The binder, an antibody Fv, covered a largely helical surface of an antitoxin VbhA domain-containing protein from Campylobacterales. On these helices and their adjoining loops, acidic side chains lay among aliphatic and aromatic ones.

Target sequence: MQKYPEVYSLEKSLAILEKYKDELSAEQYEQNRSIICNHAIEGMFANEQDIIDLIKVDKGEKTSDEIINEYKKEWGVL

Starting design: VH: EVQLQQSGPELVKPGASVKMSCKASGQTFLYTAFNWVKQSHGKSLEWIGPIEYYQGQAFYNQKFKGKATLTVDKSSRTAHMELRSLTSADSALYFCVRSKRYRGSPLQYWGQGTTVTVSS VL: DILLTQSPAILSVSPGERVSFSCRASQSISNYLHWYQQRTNGSPRLVIKYASTLQGGIPSRFSGSGSGTDFTLSINSVESEDIADYYCQQSESLPATFGGGTKLEIK

A model of the two together, with the target as the first chain:
């Protein structure tokens, strides 16, 4: 179902985001960091696929609709 | 503090409808889901279905099709469930639950529940 | 729909004993099996996810095992705070489904 392993800590999610820092503006980086941190408050941790998806939207490579529709296809609900 | 706040208890008459709410705090990933779970008198748990907040698409457990309607207001991060044509069988505790995914993820973070009592 | 059968309905044990909860699926669900604890008057909380992964904040005396159709939740030394109902839940197929629950009592 996923290409990337699940992540079980905020620290790991943030370490993954750091790998992509040079591809993002400071504003994009902080916005993505805020989303990852808010996700973790509920005990949900972004993996590398989640972070790549955020970056694709940031860069205009895909729209948010395109991203969610890819997931819905995998889930069998599209 | 409380990251998932459900609306208060409801006392309603048979045949009426009820609409309850569930508010999440903070922006999160677009494909996270609100799930609704019914807990009946005998403590059994039944999943009603998820709704993802970005496009507002719901999936309905067949048992609840026609009974429950799920909606979401993404600007306020609030999910709603409406139950129609209420009977005593609908008296239960209803949980709002967040999950990372529509499918595949555990039911991660549970609200406090909304009690619905249908009195005759 | 995937049926989850939990057994036994009630487990009655002394403090400090090891207990095991069983959950059997009507078809393979890989490791998409999760366990929840619900104390009296409380909301369920996630204890074990993906069959064997301990949820953060849950005591290490809890463990999970199994894959496919047969799953086990274990508490290696039961404490009074563990008195609760325990439910398994599968996330492999829509609709998600729950087992009927197992009540843990202290005798």
């Amino acid at each position: 179902m996923q290409k990337y392993p699940e992540v079980y800590s905020l620290e790991k999610s943030l370490a993954i985001l750091e790998k992509y820092k040079d591809e993002l503006s400071a504003e994009q980086y902080e916005q993505n960091r805020s989303i990852i941190c808010n996700h973790a408050i509920e005990g949900m941790f972004a993996n590398e696929q989640d972070i790549i998806d955020l970056i694709k939207v940031d860069k205009g490579e895909k729209t948010s609709d395109e991203i969610i529709n890819e997931y819905k296809k995998e889930w069998g609900v599209l | 503090e409380v990251q998932l706040q459900q609306s208060g208890p409801e006392l309603v008459k048979p045949g009426a409808s009820v609409k309850m709410s569930c508010k999440a705090s903070g922006q999160t990933f677009l494909y996270t889901a609100f799930n609704w779970v019914k807990q009946s008198h005998g403590k059994s748990l039944e999943w009603i279905g998820p709704i993802e907040y970005y496009q507002g698409q719901a999936f309905y457990n067949q048992k609840f099709k026609g009974k429950a309607t799920l909606t979401v207001d993404k600007s306020s991060r609030t999910a709603h469930m409406e139950l129609r044509s209420l009977t005593s069988a609908d008296s239960a505790l209803y949980f709002c639950v967040r999950s990372k995914r529509y499918r595949g993820s555990p039911l991660q973070y549970w609200g406090q529940g909304t009690t619905v009592t249908v009195s005759s | 729909d995937i049926l989850l059968t939990q057994s036994p309905a009630i487990l009655s044990v002394s403090p400090g004993e090891r207990v095991s909860f069983s959950c059997r699926a009507s078809q393979s669900i890989s490791n998409y099996l999760h366990w929840y604890q619900q104390r009296t008057n409380g909301s369920p909380r996630l204890v074990i996810k993906y069959a064997s992964t301990l949820q953060g904040g849950i005591p290490s005396r809890f463990s999970g095992s199994g894959s496919g159709t047969d799953f086990t939740l274990s508490i290696n030394s039961v404490e009074s705070e563990d008195i609760a109902d325990y439910y398994c839940q599968q996330s492999e197929s829509l609709p998600a489904t729950f087992g009927g629950g197992t009540k843990l009592e202290i005798k």

Every gain or loss described here was a computational estimate, as was every structure; none was measured. The prefixes H: and L: mark the binder's heavy and light chains, unprefixed residues belong to the target, and numbering is sequential along each chain. Each mutant was made from, and compared with, the best design so far, called the reference.

## Mutant 1: H:Tyr109

In the H:tyrosine 109 to leucine variant, predicted recognition of the target was better. Both side chains rested against Glu42 from the end of CDR-H3. In the framework, H:Ser25 gained hydrogen bonds to Glu42 while H:Gln3 left Ile41, so the benefit may have been indirect. This mutant became the reference.

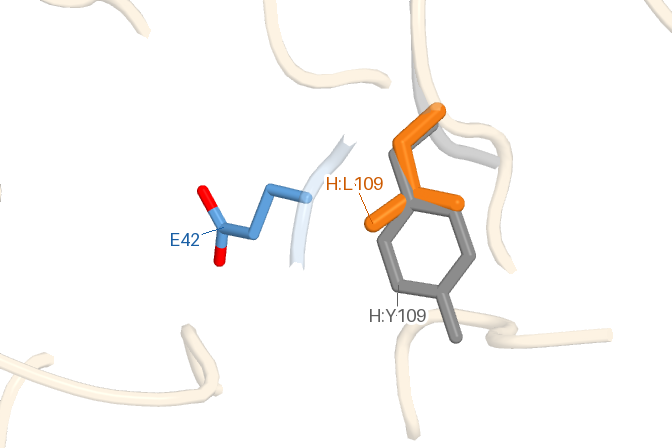
H:tyrosine 109 to leucine beside Glu42, with the old side chain gray, the new one orange and the target blue. In every panel, a dashed line is a polar contact in that particular model; the text follows the consensus of the predictions, so the two can differ.

## Mutant 2: H:Gln27 and H:Arg98

With H:glutamine 27 to serine and H:arginine 98 to serine, the modelled interaction was greatly weakened. H:Ser27 touched Asn38 but lacked the glutamine's contact with Ile35 and its backbone hydrogen bond to Asn38. H:Ser98 only grazed Met44, where the arginine had formed a salt bridge with Glu42. Either loss could have contributed.

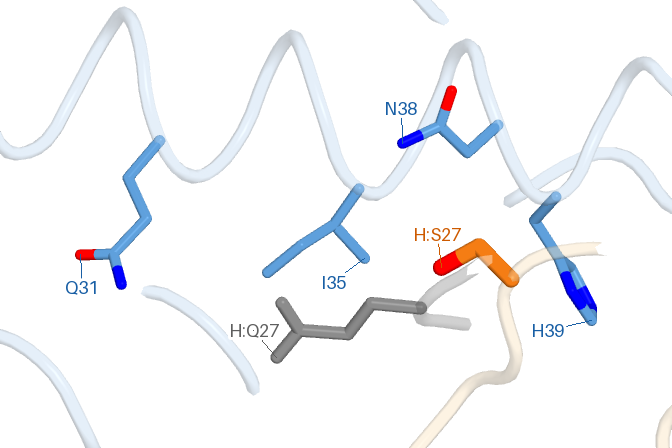
H:glutamine 27 to serine, near Ile35, Asn38 and His39.

## Mutant 3: H:Tyr31 and H:Tyr54

Prediction placed H:tyrosine 31 to lysine with H:tyrosine 54 to glutamate below the reference. The lysine replaced a hydrogen bond to Asp50 with salt bridges to Asp50 and Asp53, but gave up Ile67 and Ile68. The glutamate kept contact with Ser64 and Ile68 while bringing negative charge close to Asp65. Repulsion and lost hydrophobic contact may have outweighed the new ion pairs.

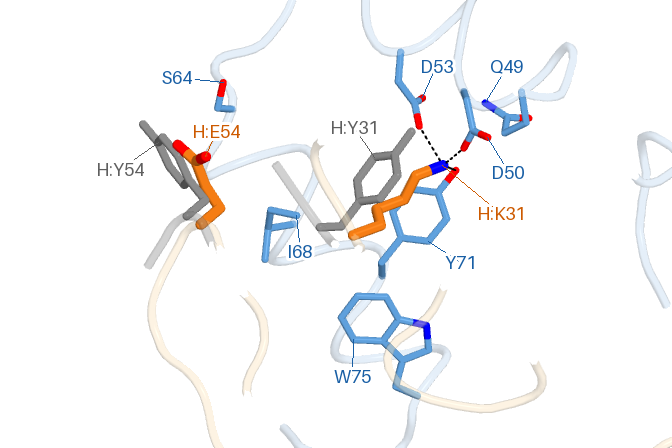
H:tyrosine 31 to lysine and H:tyrosine 54 to glutamate, with Asp50, Asp53, Ser64 and Ile68.

## Mutant 4: H:Arg101

The H:arginine 101 to isoleucine mutant was expected to bind far more weakly than the reference. Isoleucine still lay against Tyr71 and Trp75 and also reached Ile68, but the salt bridge to Asp50 was gone. Extra nonpolar contact apparently could not replace that charge pairing.

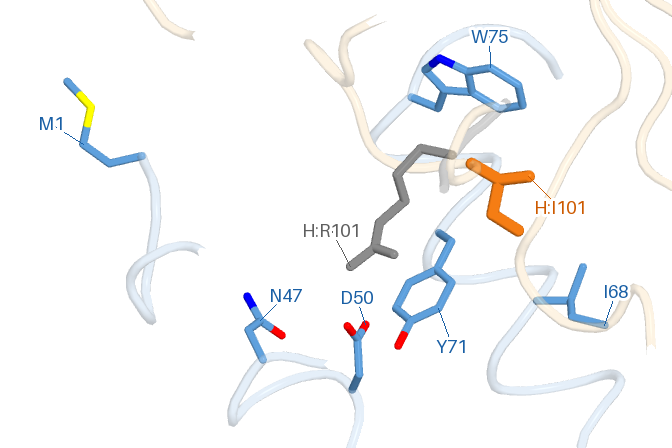
H:arginine 101 to isoleucine, among Asp50, Ile68, Tyr71 and Trp75.

## Mutant 5: H:Arg101 and H:Leu109

With H:arginine 101 to asparagine and H:leucine 109 to lysine, predicted recognition was much poorer. The mutations removed a charged partner of Asp50 and the leucine beside Glu42. The complex could not be modelled reliably, leaving the new contacts unknown.

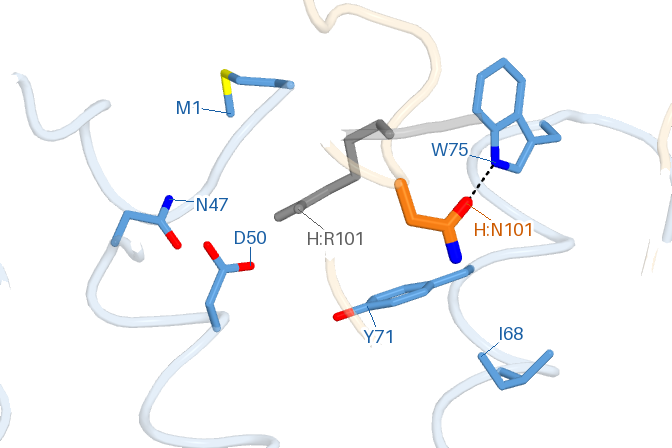
H:arginine 101 to asparagine, with Asp50, Tyr71 and Trp75.

## Mutant 6: H:Arg103

In the H:arginine 103 to tyrosine variant, the computed interaction was weakened. Tyrosine preserved the contact with Trp75 but lost the hydrogen bond to its backbone. Arginine's flexible, hydrogen-donating side chain probably suited the carbonyl at this helix end better.

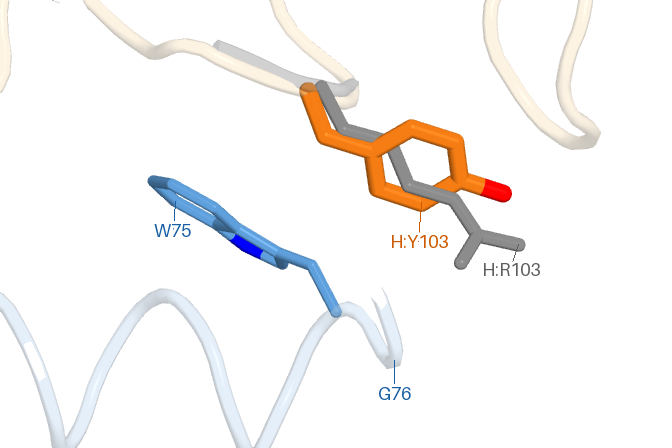
H:arginine 103 to tyrosine, beside Trp75 and Gly76.

## Mutant 7: H:Lys100 and H:Arg101

Modelling ranked H:lysine 100 to phenylalanine with H:arginine 101 to isoleucine far below the reference. Phenylalanine retained Met44 but forfeited the lysine's salt bridges to Glu6 and Asp50 and its hydrogen bond to the Phe45 backbone. Isoleucine again traded Asp50 for Ile68. An acidic patch thus lost its positive partners, a likely cause of the decline.

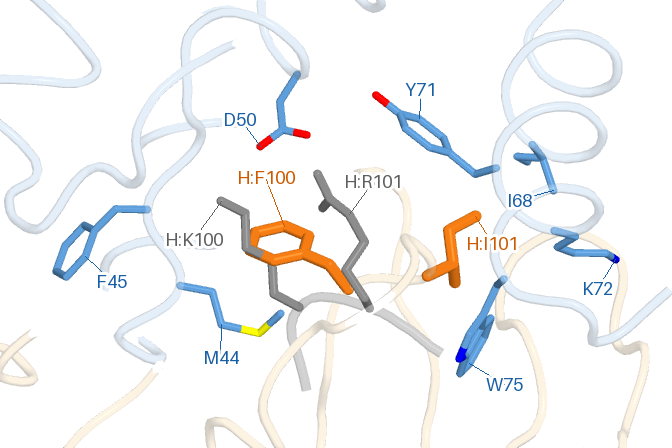
H:lysine 100 to phenylalanine and H:arginine 101 to isoleucine, with Met44, Phe45, Asp50 and Trp75.

## Mutant 8: H:Leu109

The H:leucine 109 to isoleucine mutant was predicted to bind more weakly than the reference. Both isomers touched Glu42, so that contact did not explain the difference. Elsewhere, H:Ser25 lost its hydrogen bonds to Glu42 and H:Phe29 left Ile36, suggesting that branching nearer the backbone altered how the binder sat.

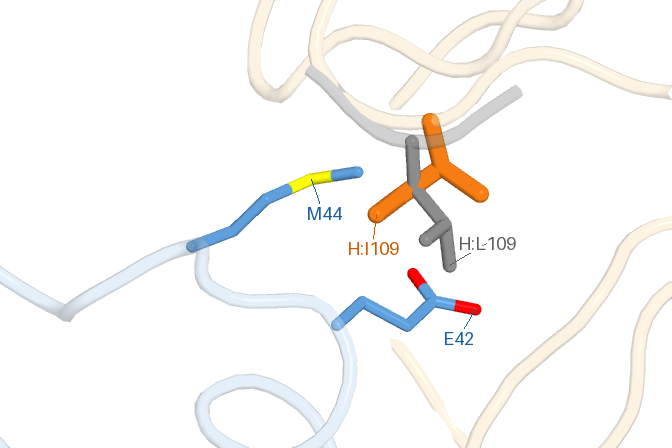
H:leucine 109 to isoleucine, near Glu42 and Met44.

## Mutant 9: H:Phe29 and H:Tyr31

With H:phenylalanine 29 to isoleucine and H:tyrosine 31 to phenylalanine, computed recognition was far poorer. H:Phe29 had nestled among Ile35, Ile36, His39, Ala46, Asp50 and Leu54, whereas isoleucine reached only His39. Lacking a hydroxyl, H:Phe31 lost the hydrogen bond to Asp50; it also left Tyr71, though it kept Ile67 and Ile68.

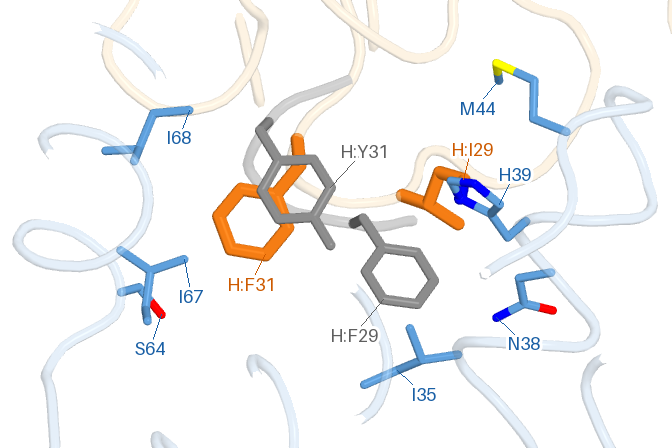
H:phenylalanine 29 to isoleucine and H:tyrosine 31 to phenylalanine, with His39, Ile67 and Ile68.

## Mutant 10: H:Phe29

With H:phenylalanine 29 to isoleucine alone, the predicted interaction was sharply weakened. Isoleucine touched Ile35 and His39 but no longer met Ile36, Ala46, Asp50 or Leu54. Hydrophobicity seemed insufficient here, since the pocket appeared to need the reach and breadth of the ring.

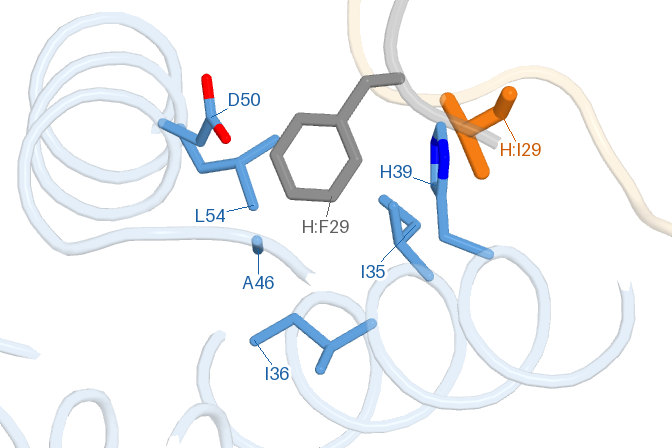
H:phenylalanine 29 to isoleucine, among Ile35, Ile36, His39, Ala46 and Leu54.

## Mutant 11: H:Gln27 and H:Gln55

Prediction put H:glutamine 27 to tyrosine with H:glutamine 55 to phenylalanine far below the reference. H:Gln27 had contacted Ile35 and Asn38, and H:Gln55 had made hydrogen bonds to Asp65, Asn69 and Lys72 that a phenyl ring could not reproduce. No dependable binding geometry emerged, so the cause remained uncertain.

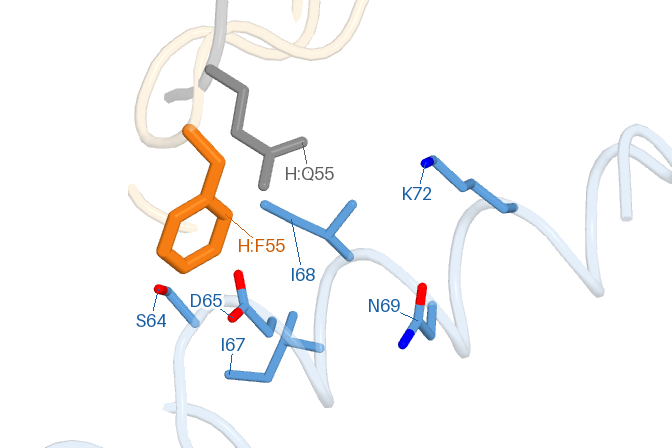
H:glutamine 55 to phenylalanine, with Asp65, Ile68, Asn69 and Lys72.

## Mutant 12: H:Arg98

The H:arginine 98 to isoleucine mutant was expected to bind much more weakly than the reference. Contact with Met44 replaced the salt bridge to Glu42, the binder shifted on the target, and H:Ser25 and H:Gln27 lost hydrogen bonds. The arginine may therefore have helped to position the neighbouring interface.

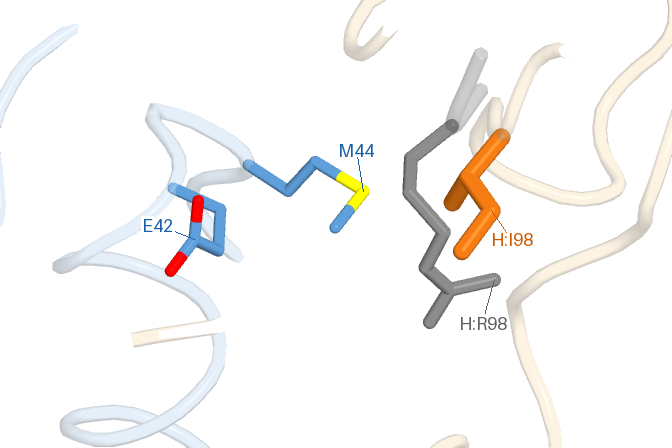
H:arginine 98 to isoleucine, near Glu42 and Met44.

## Mutant 13: H:Thr28 and H:Leu109

With H:threonine 28 to serine and H:leucine 109 to phenylalanine, modelled recognition was much poorer. Threonine had leaned on Asn38, whereas serine merely brushed His39. Phenylalanine lost the leucine's contact with Glu42 and found no stable substitute, and the H:Ser25 hydrogen bonds disappeared. The two effects could not be separated.

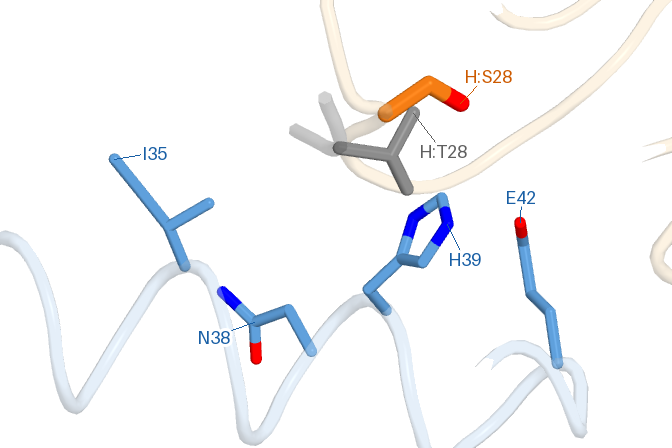
H:threonine 28 to serine, near Asn38 and His39.

## Mutant 14: H:Arg98

In the H:arginine 98 to histidine variant, the computed interaction was severely weakened. The binder's placement was too uncertain to assign contacts. Histidine, shorter and mostly uncharged at neutral pH, was presumably a poor replacement in the salt bridge with Glu42.

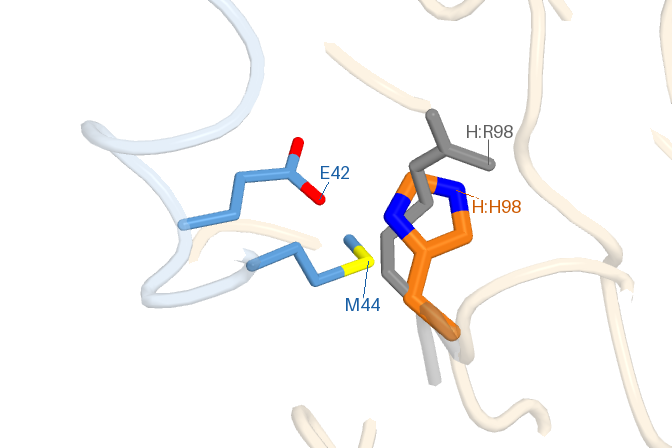
H:arginine 98 to histidine, with Glu42 and Met44.

## Mutant 15: H:Arg98 and H:Ser99

Calculation set H:arginine 98 to leucine with H:serine 99 to asparagine far below the reference. H:Ser99 had only skimmed Met44, and the mutant gave no trustworthy structure. Removal of the charge facing Glu42 was a plausible cause, although the asparagine might also have contributed.

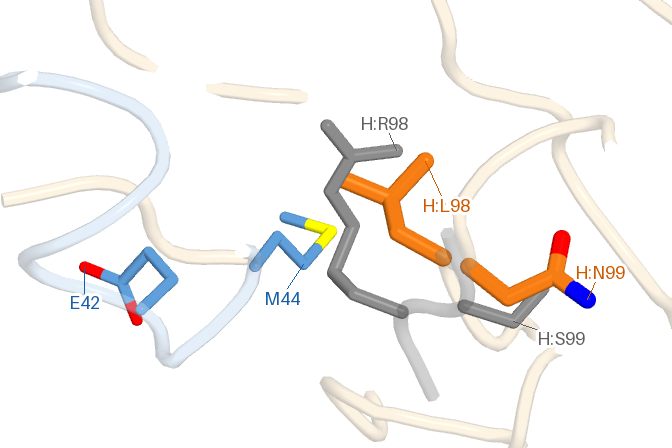
H:arginine 98 to leucine and H:serine 99 to asparagine, with Glu42 and Met44.

## Mutant 16: H:Tyr31 and H:Leu109

The mutant combining H:tyrosine 31 to phenylalanine and H:leucine 109 to tryptophan was predicted to bind far more weakly than the reference. It lacked the hydroxyl that had bonded to Asp50 and carried a bulky ring where leucine had met Glu42. Without a reliable model of the complex, neither explanation could be checked.

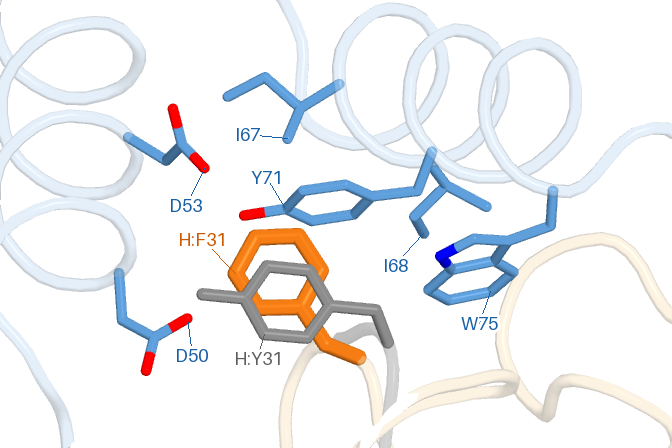
H:tyrosine 31 to phenylalanine, with Asp50, Ile67, Ile68 and Tyr71.

## Mutant 17: H:Thr32 and L:Thr53

With H:threonine 32 to asparagine and L:threonine 53 to isoleucine, predicted recognition was better. H:Thr32 had scarcely reached His39 and Met44, whereas the longer asparagine formed a hydrogen bond to His39. L:Ile53 kept the contact with Tyr8, offering that ring a more hydrophobic neighbour. Elsewhere, H:Phe59 met Val77, L:Tyr50 met Glu6, H:Lys100 exchanged Met44 for His39, and H:Leu30 left Ile68. Either mutation could have supplied the gain, and both were carried forward.

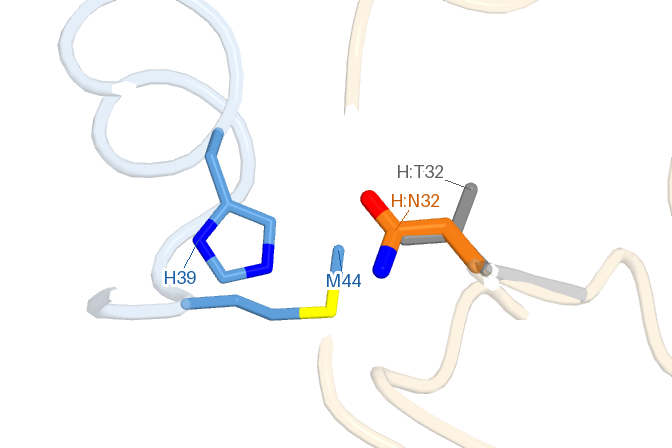
H:threonine 32 to asparagine, near His39 and Met44.

## The resulting design

Mutant 17 was the best overall, combining H:tyrosine 109 to leucine, H:threonine 32 to asparagine and L:threonine 53 to isoleucine. It was predicted to be far better than the starting design, and its interface was modelled with confidence.

Final design: VH: EVQLQQSGPELVKPGASVKMSCKASGQTFLYNAFNWVKQSHGKSLEWIGPIEYYQGQAFYNQKFKGKATLTVDKSSRTAHMELRSLTSADSALYFCVRSKRYRGSPLQLWGQGTTVTVSS VL: DILLTQSPAILSVSPGERVSFSCRASQSISNYLHWYQQRTNGSPRLVIKYASILQGGIPSRFSGSGSGTDFTLSINSVESEDIADYYCQQSESLPATFGGGTKLEIK

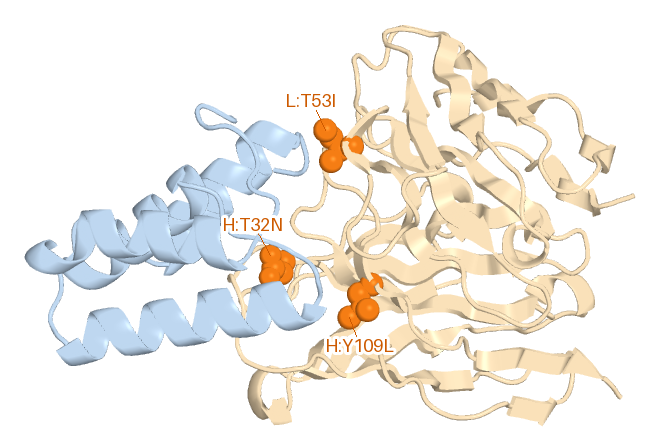
The final complex, with the target pale blue, the binder pale orange and the mutated side chains as orange spheres.

## What the target preferred

The predictions favored positive charge in CDR-H3: H:Arg98 against Glu42, H:Lys100 and H:Arg101 against Glu6 and Asp50, and H:Arg103 at the Trp75 backbone. Single mutations supported each arginine, while the lysine was changed only in a pair. They also favored an aromatic H:Phe29 in the pocket around Ile36 and Leu54, and H:Leu109 over tyrosine or isoleucine beside Glu42.

Paired mutations pointed more tentatively to hydrogen-bonding side chains at H:Tyr31, H:Asn32 and H:Gln55, and to a nonpolar L:Ile53 against Tyr8. The changes to avoid, by these predictions, were exchanging salt bridges for hydrophobic contact, shrinking the H:Phe29 ring and, probably, placing an acid beside Asp65.